The binder, an antibody Fv, covers a patch of helix, strand and loop on a NIPSNAP domain-containing protein from Pseudomonadota. This surface mixes aromatic and aliphatic side chains with polar and charged ones.

Target sequence: MIGVGRSAQIIGDPQAAMAFAASMTEHIKGWPGVQRATCWASLAGATGTVAWWLEMTDLAAFEALNTAIASDKTYWAKVTEARDKGYFAPQSFHDNLMRQVA

Starting antibody: VH: EVQLVESGGGLIQPGGSLRLSCAASGLIFGFNNISWVRQAPGKGLEWVSVIQGPPFTDYADSVKGRFTISRDNSKNTLYLQMNSLRAEDTAVYYCARTNSRTGSWGQGTLVTVSS VL: DIQMTQSPSSLSASVGDRVTITCQASQDIRKFLNWYQQKPGKAPKLLIYDTSKLKTGVPSRFSGSGSGTDFTFTISSLQPEDIATYYCQQLLTLPSTFGQGTRLEIK

This is the structural model for those sequences.
């Protein structure tokens, strides 16, 4: 099992940004090879961090998804919405790829 | 650790075209934004363009309509198509991951636009 | 576009001196600011991200502080290998603009 994390910093309306994050998470659950998808918001202070976490069977599934994302029109429409509405700082996106150990 | 290697620089006449390549290794492209940043001889850094997934591109005003950024995930390669080149486009061109934590830069490739 | 203004444009200092470089944004950028070091003939190197966080492997004599529009980069005790040009970059919006740079020399 591998995990894929993505985090971003909210710079727009927090309620709208989190509603968008929930909508994106529902779309991501339908991606091929995704076993589980969740989205988390920071509880502490003014950090304003939103984090997505995906669980996938193996690295081959992740690589297949990475290729397929390019043609996912709905995903890119949602990303366009987030940019146009200014929900997240464009340069704040940080990704992490992890292997399950327990 | 991401390694970025630029290529395709050279001498070109004004009005000409050139395509720069940035080969990436050590990371899967689909989740990262990659930028082109240029530096004219003796000058500071200038942000040129970014791609964040295939449909998300943006450009500095000075190059809009003339430069096109693109990416081929199957080759782990980023491209900058430069058309209608001008003398002021003369610079070392870097590809860079300028996300807040990872700041990886290539070695740069020199583009000279001169008669 | 957000303008980034560095001060000074150049400076000379002695080994062991405390060096301070400032960067001012034309709009509130919160803490979305990086500092880079560039040596002649080399690509820029990230030193500090998110205003104050040192990248792994960067010596502790380098530090950053600030928020909003006013940011400070400090070298607590200048070393000979710190000769370089230093740049700030805002990462709040696109275009992700740089300051004009600060050239640092040893007296």
């Amino acid at each position: 099992m591998i995990g894929v994390g993505r985090s971003a910093q909210i710079i727009g309306d927090p309620q709208a940004a989190m509603a968008f994050a929930a909508s994106m998470t529902e779309h991501i659950k339908g991606w091929p090879g995704v076993q589980r998808a969740t989205c988390w918001a920071s509880l502490a202070g003014a950090t304003g961090t939103v984090a997505w976490w995906l669980e996938m069977t193996d690295l081959a599934a992740f690589e297949a998804l990475n290729t397929a994302i390019a043609s996912d029109k709905t995903y890119w429409a949602k990303v366009t919405e987030a940019r146009d509405k200014g929900y997240f700082a464009p340069q704040s996106f940080h990704d992490n790829l992890m292997r399950q150990v327990a | 650790e991401v390694q970025l290697v630029e290529s395709g620089g050279g001498l070109i006449q004004p009005g000409g075209s050139l395509r720069l390549s940035c080969a990436a290794s050590g990371l899967i492209f689909g989740f990262n934004n990659i930028s082109w940043v240029r530096q004219a001889p003796g000058k500071g850094l200038e942000w040129v363009s970014v791609i964040q997934g295939p449909p998300f591109t943006d450009y500095a005003d000075s190059v809009k309509g003339r430069f096109t950024i693109s990416r081929d995930n199957s080759k782990n390669t980023l491209y900058l198509q430069m058309n209608s080149l001008r003398a002021e486009d003369t610079a070392v061109y870097y590809c860079a991951r300028t996300n807040s934590r990872t700041g990886s830069w290539g070695q740069g490739t020199l583009v000279t636009v001169s008669s | 576009d957000i303008q980034m203004t560095q001060s000074p444009s150049s400076l000379s200092a002695s080994v062991g001196d405390r060096v301070t470089i400032t960067c001012q944004a034309s709009q509130d950028i919160r803490k979305f600011l990086n500092w880079y070091q560039q040596k002649p003939g080399k690509a820029p190197k990230l030193l500090i991200y998110d205003t104050s966080k040192l990248k792994t492997g960067v010596p502790s004599r380098f530090s950053g502080s600030g928020s909003g529009t006013d940011f400070t980069f400090t070298i607590s005790s200048l070393q000979p290998e710190d000769i370089a040009t230093y740049y700030c970059q805002q990462l709040l919006t696109l275009p992700s603009t740089f300051g004009q740079g600060t050239r640092l020399e040893i007296k």

All structures and outcomes here are computed, by comparing predicted interfaces, and none is measured. H: and L: mark the heavy and light chains, each numbered sequentially, and residues without a prefix belong to the target. Each mutant is built on, and compared with, the parent sequence, meaning the best design so far.

## Mutant 1

Problem: What follows from changing H:phenylalanine 31 to lysine in CDR-H1 and L:serine 96 to tyrosine in CDR-L3?

Solution: The mutant scores below the parent sequence. H:Phe31 had rested against Val4, Arg6, Phe62, Ile69 and Asp95, and L:Ser96 against Gln91. The mutant cannot be placed reliably, so its contacts are unknown. Lysine may suit that partly greasy patch poorly, or tyrosine may crowd Gln91.

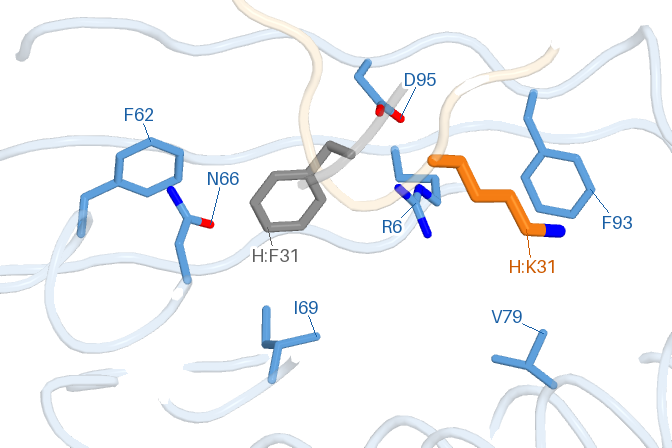
H:phenylalanine 31 to lysine near Arg6, Phe62 and Ile69, with the old side chain gray, the new one orange and target residues blue. The close-ups each come from a single predicted structure, whose polar contacts are dashed; only those that persist from model to model count as bonds in the text.

## Mutant 2

Problem: What about H:proline 55 to isoleucine in CDR-H2, with H:serine 100 to arginine in CDR-H3?

Solution: A weaker binder is expected. H:Pro55 had leaned on Trp76, while H:Ser100 grazed Gln91. Again the binding position is uncertain, leaving no new contacts to explain the drop.

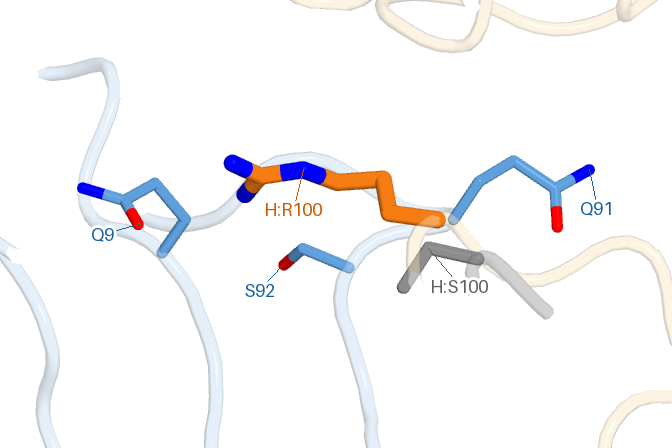
H:serine 100 to arginine, beside Gln9, Gln91 and Ser92.

## Mutant 3

Problem: How does CDR-H1 respond to H:glycine 30 to isoleucine, H:phenylalanine 31 to leucine and H:asparagine 32 to glutamine?

Solution: This mutant scores above the parent sequence and replaces it. Where glycine hardly reached Asn66, H:Ile30 bonds to it through the backbone and lies against Ile69 and Ala70. H:Leu31 keeps the backbone hydrogen bond to Arg6 but shifts from Phe62 toward Tyr75 and Trp76. H:Gln32 settles against Asp95. Broader coverage of the helical surface probably helps, though credit is shared.

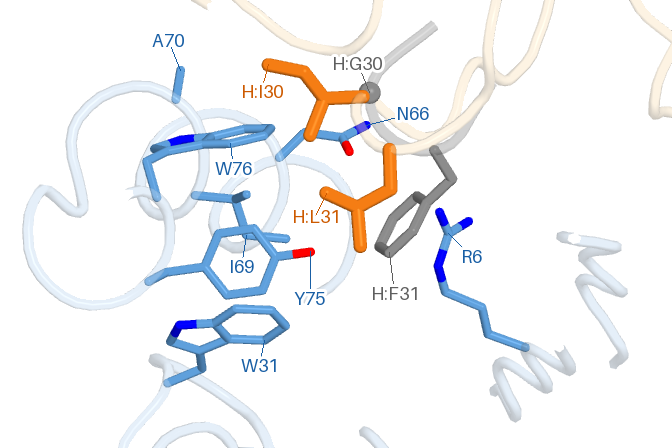
H:phenylalanine 31 to leucine and H:glycine 30 to isoleucine, among Arg6, Asn66, Ile69 and Trp76.

## Mutant 4

Problem: What happens with H:isoleucine 28 to phenylalanine in CDR-H1, plus H:threonine 98 to phenylalanine and H:serine 100 to threonine in CDR-H3?

Solution: The prediction is a stronger binder, and all three changes carry forward. H:Phe28 trades a backbone bond to Asn66 for packing on Val4, Phe62 and Asp95, as H:Phe29 withdraws. H:Thr100 meets Ser92 and bonds backbone to backbone with Gln91, where serine had no stable contact. Either could explain the gain. H:Phe98, like threonine, only brushes Gln91.

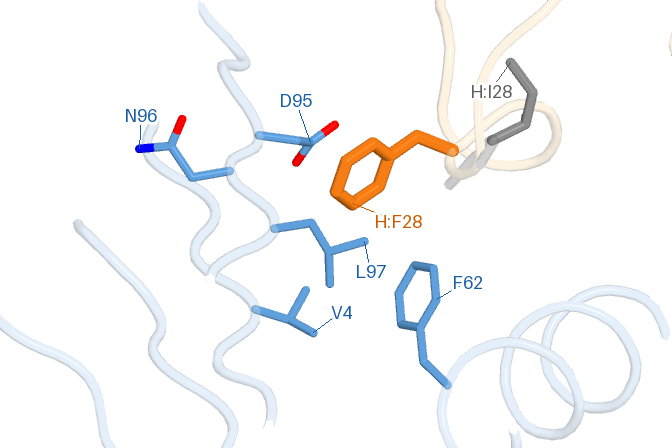
H:isoleucine 28 to phenylalanine, with Val4, Phe62 and Asp95.

## Mutant 5

Problem: How does CDR-L3 take L:leucine 91 to phenylalanine and L:serine 96 to glycine?

Solution: The result falls far below the parent sequence. L:Phe91 touches Gln91 as leucine did, but glycine cannot make the hydrogen bond that L:Ser96 now offers Gln91. H:Thr100 also loses its backbone bond there, suggesting a wider disturbance of this loop.

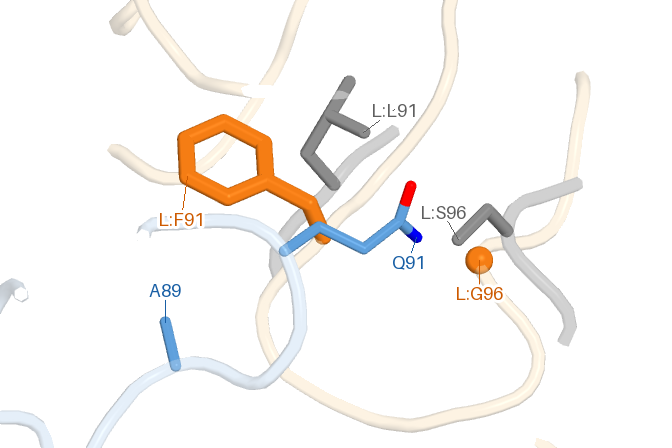
L:leucine 91 to phenylalanine and L:serine 96 to glycine, near Ala89 and Gln91.

## Mutant 6

Problem: What comes of H:glutamine 52 to aspartate and H:glycine 53 to proline in CDR-H2, with L:threonine 51 to alanine in CDR-L2?

Solution: It scores about level with the parent sequence, which stays. The heavy-chain positions only skim the target before and after, now near Arg83, Pro90, Trp76 and Val79. L:Ala51, like threonine, makes no lasting contact. H:Asn33 loses a bond to the Pro90 backbone.

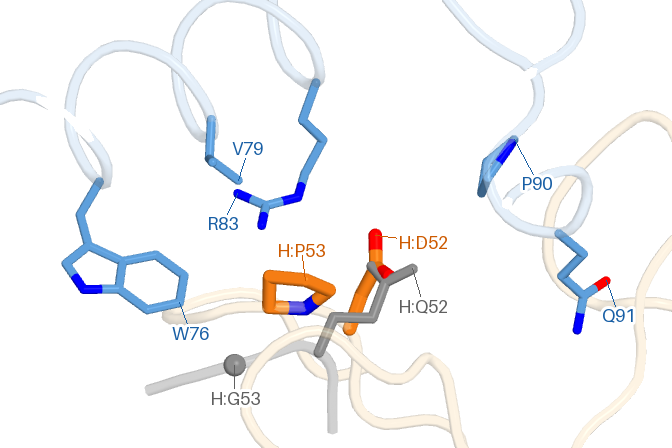
H:glutamine 52 to aspartate and H:glycine 53 to proline, facing Trp76, Val79, Arg83 and Pro90.

## Mutant 7

Problem: What if H:glycine 53 to proline comes with H:proline 54 to alanine instead?

Solution: This pair is expected to bind more strongly and joins the parent sequence. H:Pro53 presses on Trp76, which glycine scarcely touched, and H:Ala54 preserves its position's contact with that ring. Proline stacks well on aromatics, but H:Pro53 made little contact in mutant 6, so its neighbors probably matter.

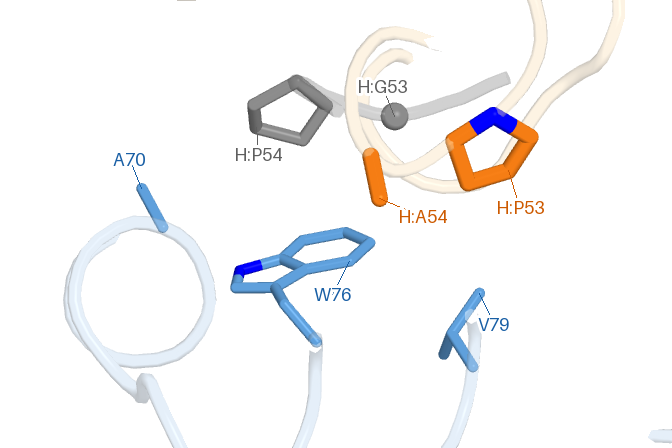
H:glycine 53 to proline and H:proline 54 to alanine, around Ala70, Trp76 and Val79.

## Mutant 8

Problem: What is the effect of H:leucine 31 to asparagine, with L:leucine 94 to serine in CDR-L3?

Solution: The mutant scores below the parent sequence. H:Asn31 still holds Arg6 and hydrogen-bonds to Tyr75, but gives up leucine's packing on Tyr75 and Trp76. L:Ser94 lets go of Pro90 and Gln91, and H:Asn33 loses its Gln91 bond. The new polar contact apparently cannot repay these losses.

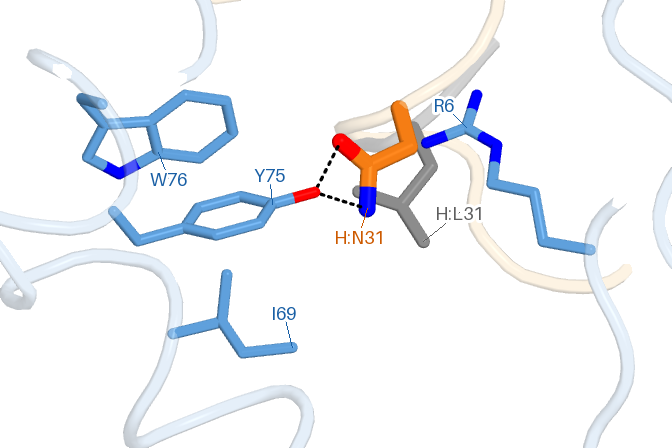
H:leucine 31 to asparagine, beside Arg6, Tyr75 and Trp76.

## Mutant 9

Problem: How do H:alanine 54 to glycine and L:leucine 91 to phenylalanine fare together?

Solution: A much weaker binder is predicted. Without alanine's methyl group, H:Gly54 nearly leaves Trp76. L:Phe91 stays on Gln91, but H:Asn33 and H:Thr100 lose their bonds to that residue, and H:Arg101 its bond to His94. The echo of mutant 5 suggests the ring is too bulky, although it is never tested alone.

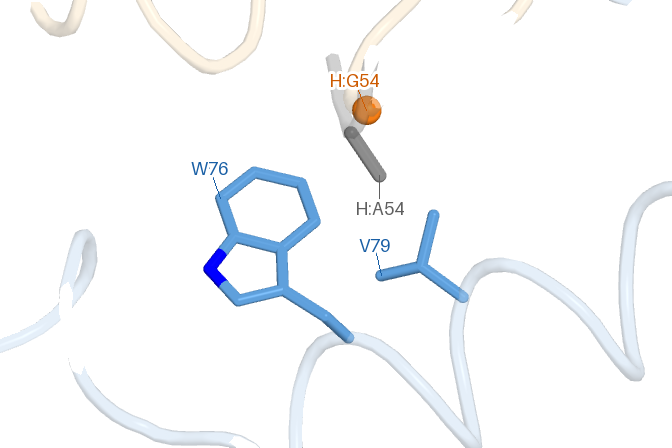
H:alanine 54 to glycine, next to Trp76 and Val79.

## Mutant 10

Problem: What about H:phenylalanine 98 to asparagine, L:leucine 92 to phenylalanine and L:serine 96 to proline, all in the CDR3 loops?

Solution: Together they score below the parent sequence. H:Asn98 gains a backbone bond to Gln91, and L:Phe92 sits more fully on Ile11 than leucine did. However, L:Pro96 has no hydroxyl to bond with Gln91, and H:Phe28 slips off Asp95. These losses may outweigh the gains.

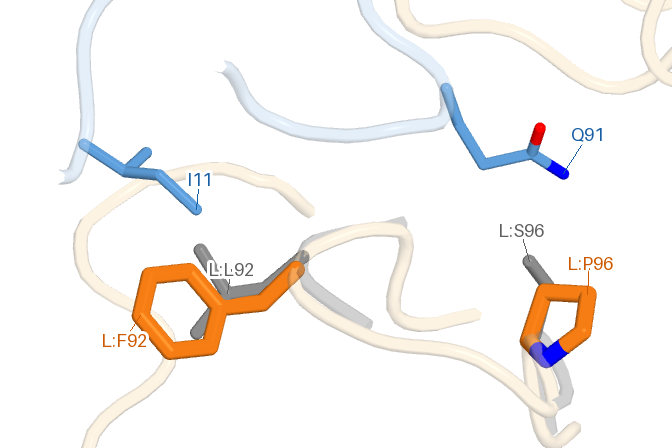
L:leucine 92 to phenylalanine and L:serine 96 to proline, with Ile11 and Gln91.

## Mutant 11

Problem: What does H:glutamine 52 to aspartate do alongside L:proline 95 to alanine in CDR-L3?

Solution: The mutant scores above the parent sequence, and both changes are kept. Glutamine only grazed Arg83, whereas negatively charged H:Asp52 forms a salt bridge with it. No bridge appeared in mutant 6, so the reshaped CDR-H2 may enable it. L:Ala95, like proline, stays off the target but could act indirectly.

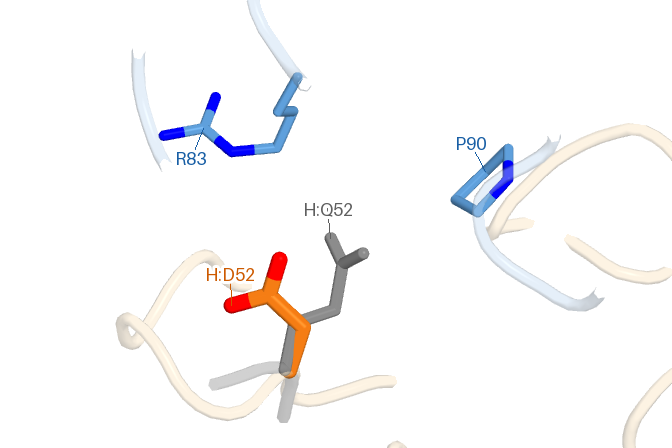
H:glutamine 52 to aspartate, near Arg83 and Pro90.

## Mutant 12

Problem: What follows from H:aspartate 52 to tyrosine and H:proline 53 to valine, plus H:asparagine 99 to valine in CDR-H3?

Solution: Binding is expected to be far weaker. H:Tyr52 lies against Arg83 and Pro90 without the salt bridge, while H:Val53 retains Trp76 and adds Val79. H:Val99 cannot make asparagine's bond to the Phe93 backbone, and H:Asn33 and H:Thr100 lose their Gln91 bonds. Extra packing seems a poor substitute for these polar links.

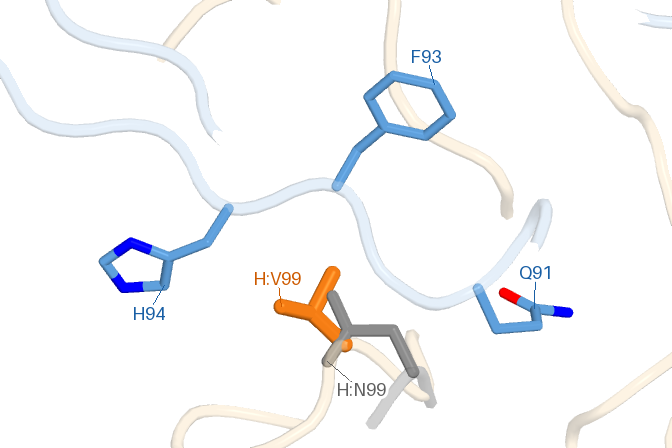
H:asparagine 99 to valine, beside Gln91, Phe93 and His94.

## Mutant 13

Problem: How about H:phenylalanine 28 to methionine, H:phenylalanine 98 to tyrosine and L:serine 96 to glycine?

Solution: This combination comes in below the parent sequence. H:Met28 keeps Phe62 and Asp95 but misses Asn96 and Leu97, which the ring had reached. H:Tyr98 remains marginal, and L:Gly96 again forfeits the Gln91 bond. Either loss could contribute.

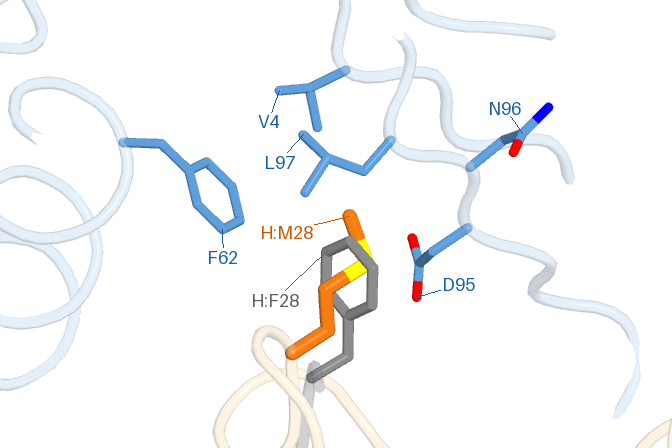
H:phenylalanine 28 to methionine, among Phe62, Asp95, Asn96 and Leu97.

## Mutant 14

Problem: What happens with H:proline 53 to aspartate and H:asparagine 99 to serine?

Solution: The predicted binding is about unchanged, and the parent sequence stays. H:Asp53 still touches Trp76. H:Ser99 swaps the Phe93 backbone bond for one to His94. New H:Phe29 contacts with Asp95, Asn96 and Leu97 may offset losses elsewhere in CDR-H1.

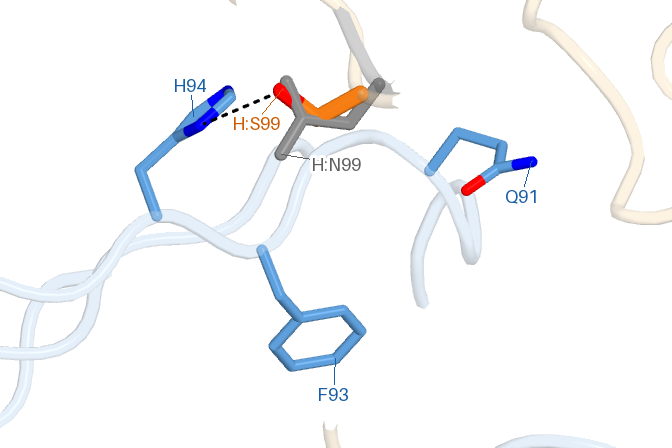
H:asparagine 99 to serine, with Gln91, Phe93 and His94.

## Mutant 15

Problem: What results from L:phenylalanine 32 to tyrosine in CDR-L1 and L:threonine 93 to phenylalanine in CDR-L3?

Solution: Expect a weaker binder than the parent sequence. L:Tyr32 keeps Gln9 but loses Ile11 and Ala89, perhaps because its hydroxyl fits poorly by these nonpolar residues. L:Phe93, like threonine, merely skirts Pro90 and Gln91.

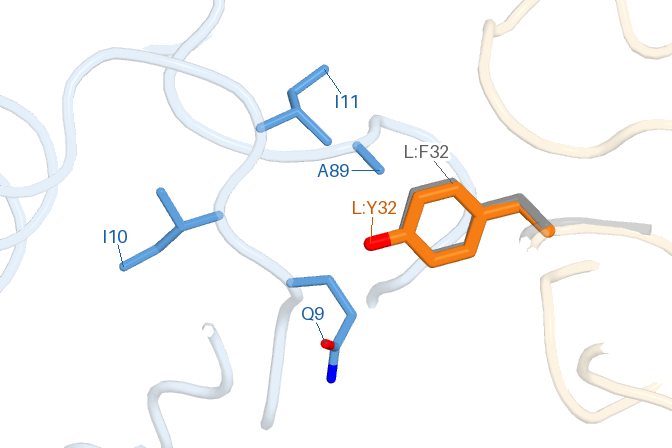
L:phenylalanine 32 to tyrosine, near Gln9, Ile11 and Ala89.

## What this target wants

The best design is mutant 11, which also inherits the changes of mutants 3, 4 and 7. It scores far above the starting antibody, with a confidently predicted interface.

Final sequence: VH: EVQLVESGGGLIQPGGSLRLSCAASGLFFILQNISWVRQAPGKGLEWVSVIDPAPFTDYADSVKGRFTISRDNSKNTLYLQMNSLRAEDTAVYYCARFNTRTGSWGQGTLVTVSS VL: DIQMTQSPSSLSASVGDRVTITCQASQDIRKFLNWYQQKPGKAPKLLIYDTSKLKTGVPSRFSGSGSGTDFTFTISSLQPEDIATYYCQQLLTLASTFGQGTRLEIK

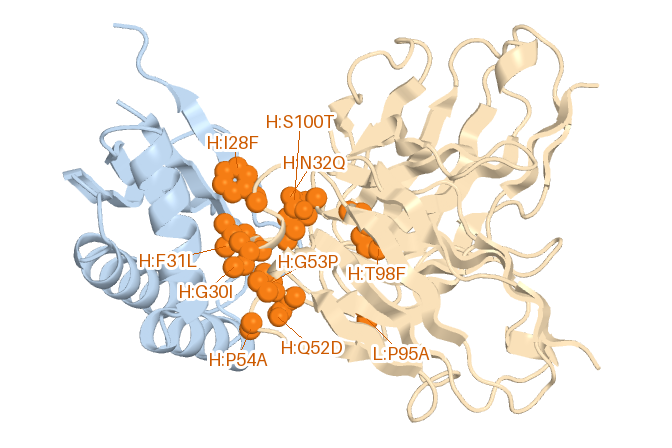
The final complex, with the target pale blue, the binder pale orange and side chains that differ from the start as orange spheres.

The predictions favor hydrophobic side chains along the helices and adjoining strand: H:Phe28 across Phe62 and Leu97, H:Ile30 on Ala70, and H:Leu31 with its backbone bonded to Arg6. H:Pro53 covers Trp76, though aspartate is tolerated there in one pairing, and acidic H:Asp52 complements Arg83. On the light chain, L:Phe32 suits Ile11 and Ala89.

From Pro90 to His94, they favor hydrogen bonds, supplied by H:Asn33, H:Thr100, H:Arg101, L:Ser96 and a small polar residue such as H:Asn99.

Since changes always come in groups, the warnings are inferences. The predictions disfavor replacing L:Leu91 with an aromatic ring, removing the L:Ser96 hydroxyl, making H:Leu31 polar, and trading salt bridges or hydrogen bonds for bulk. Every steep drop coincides with lost hydrogen bonds to Gln91.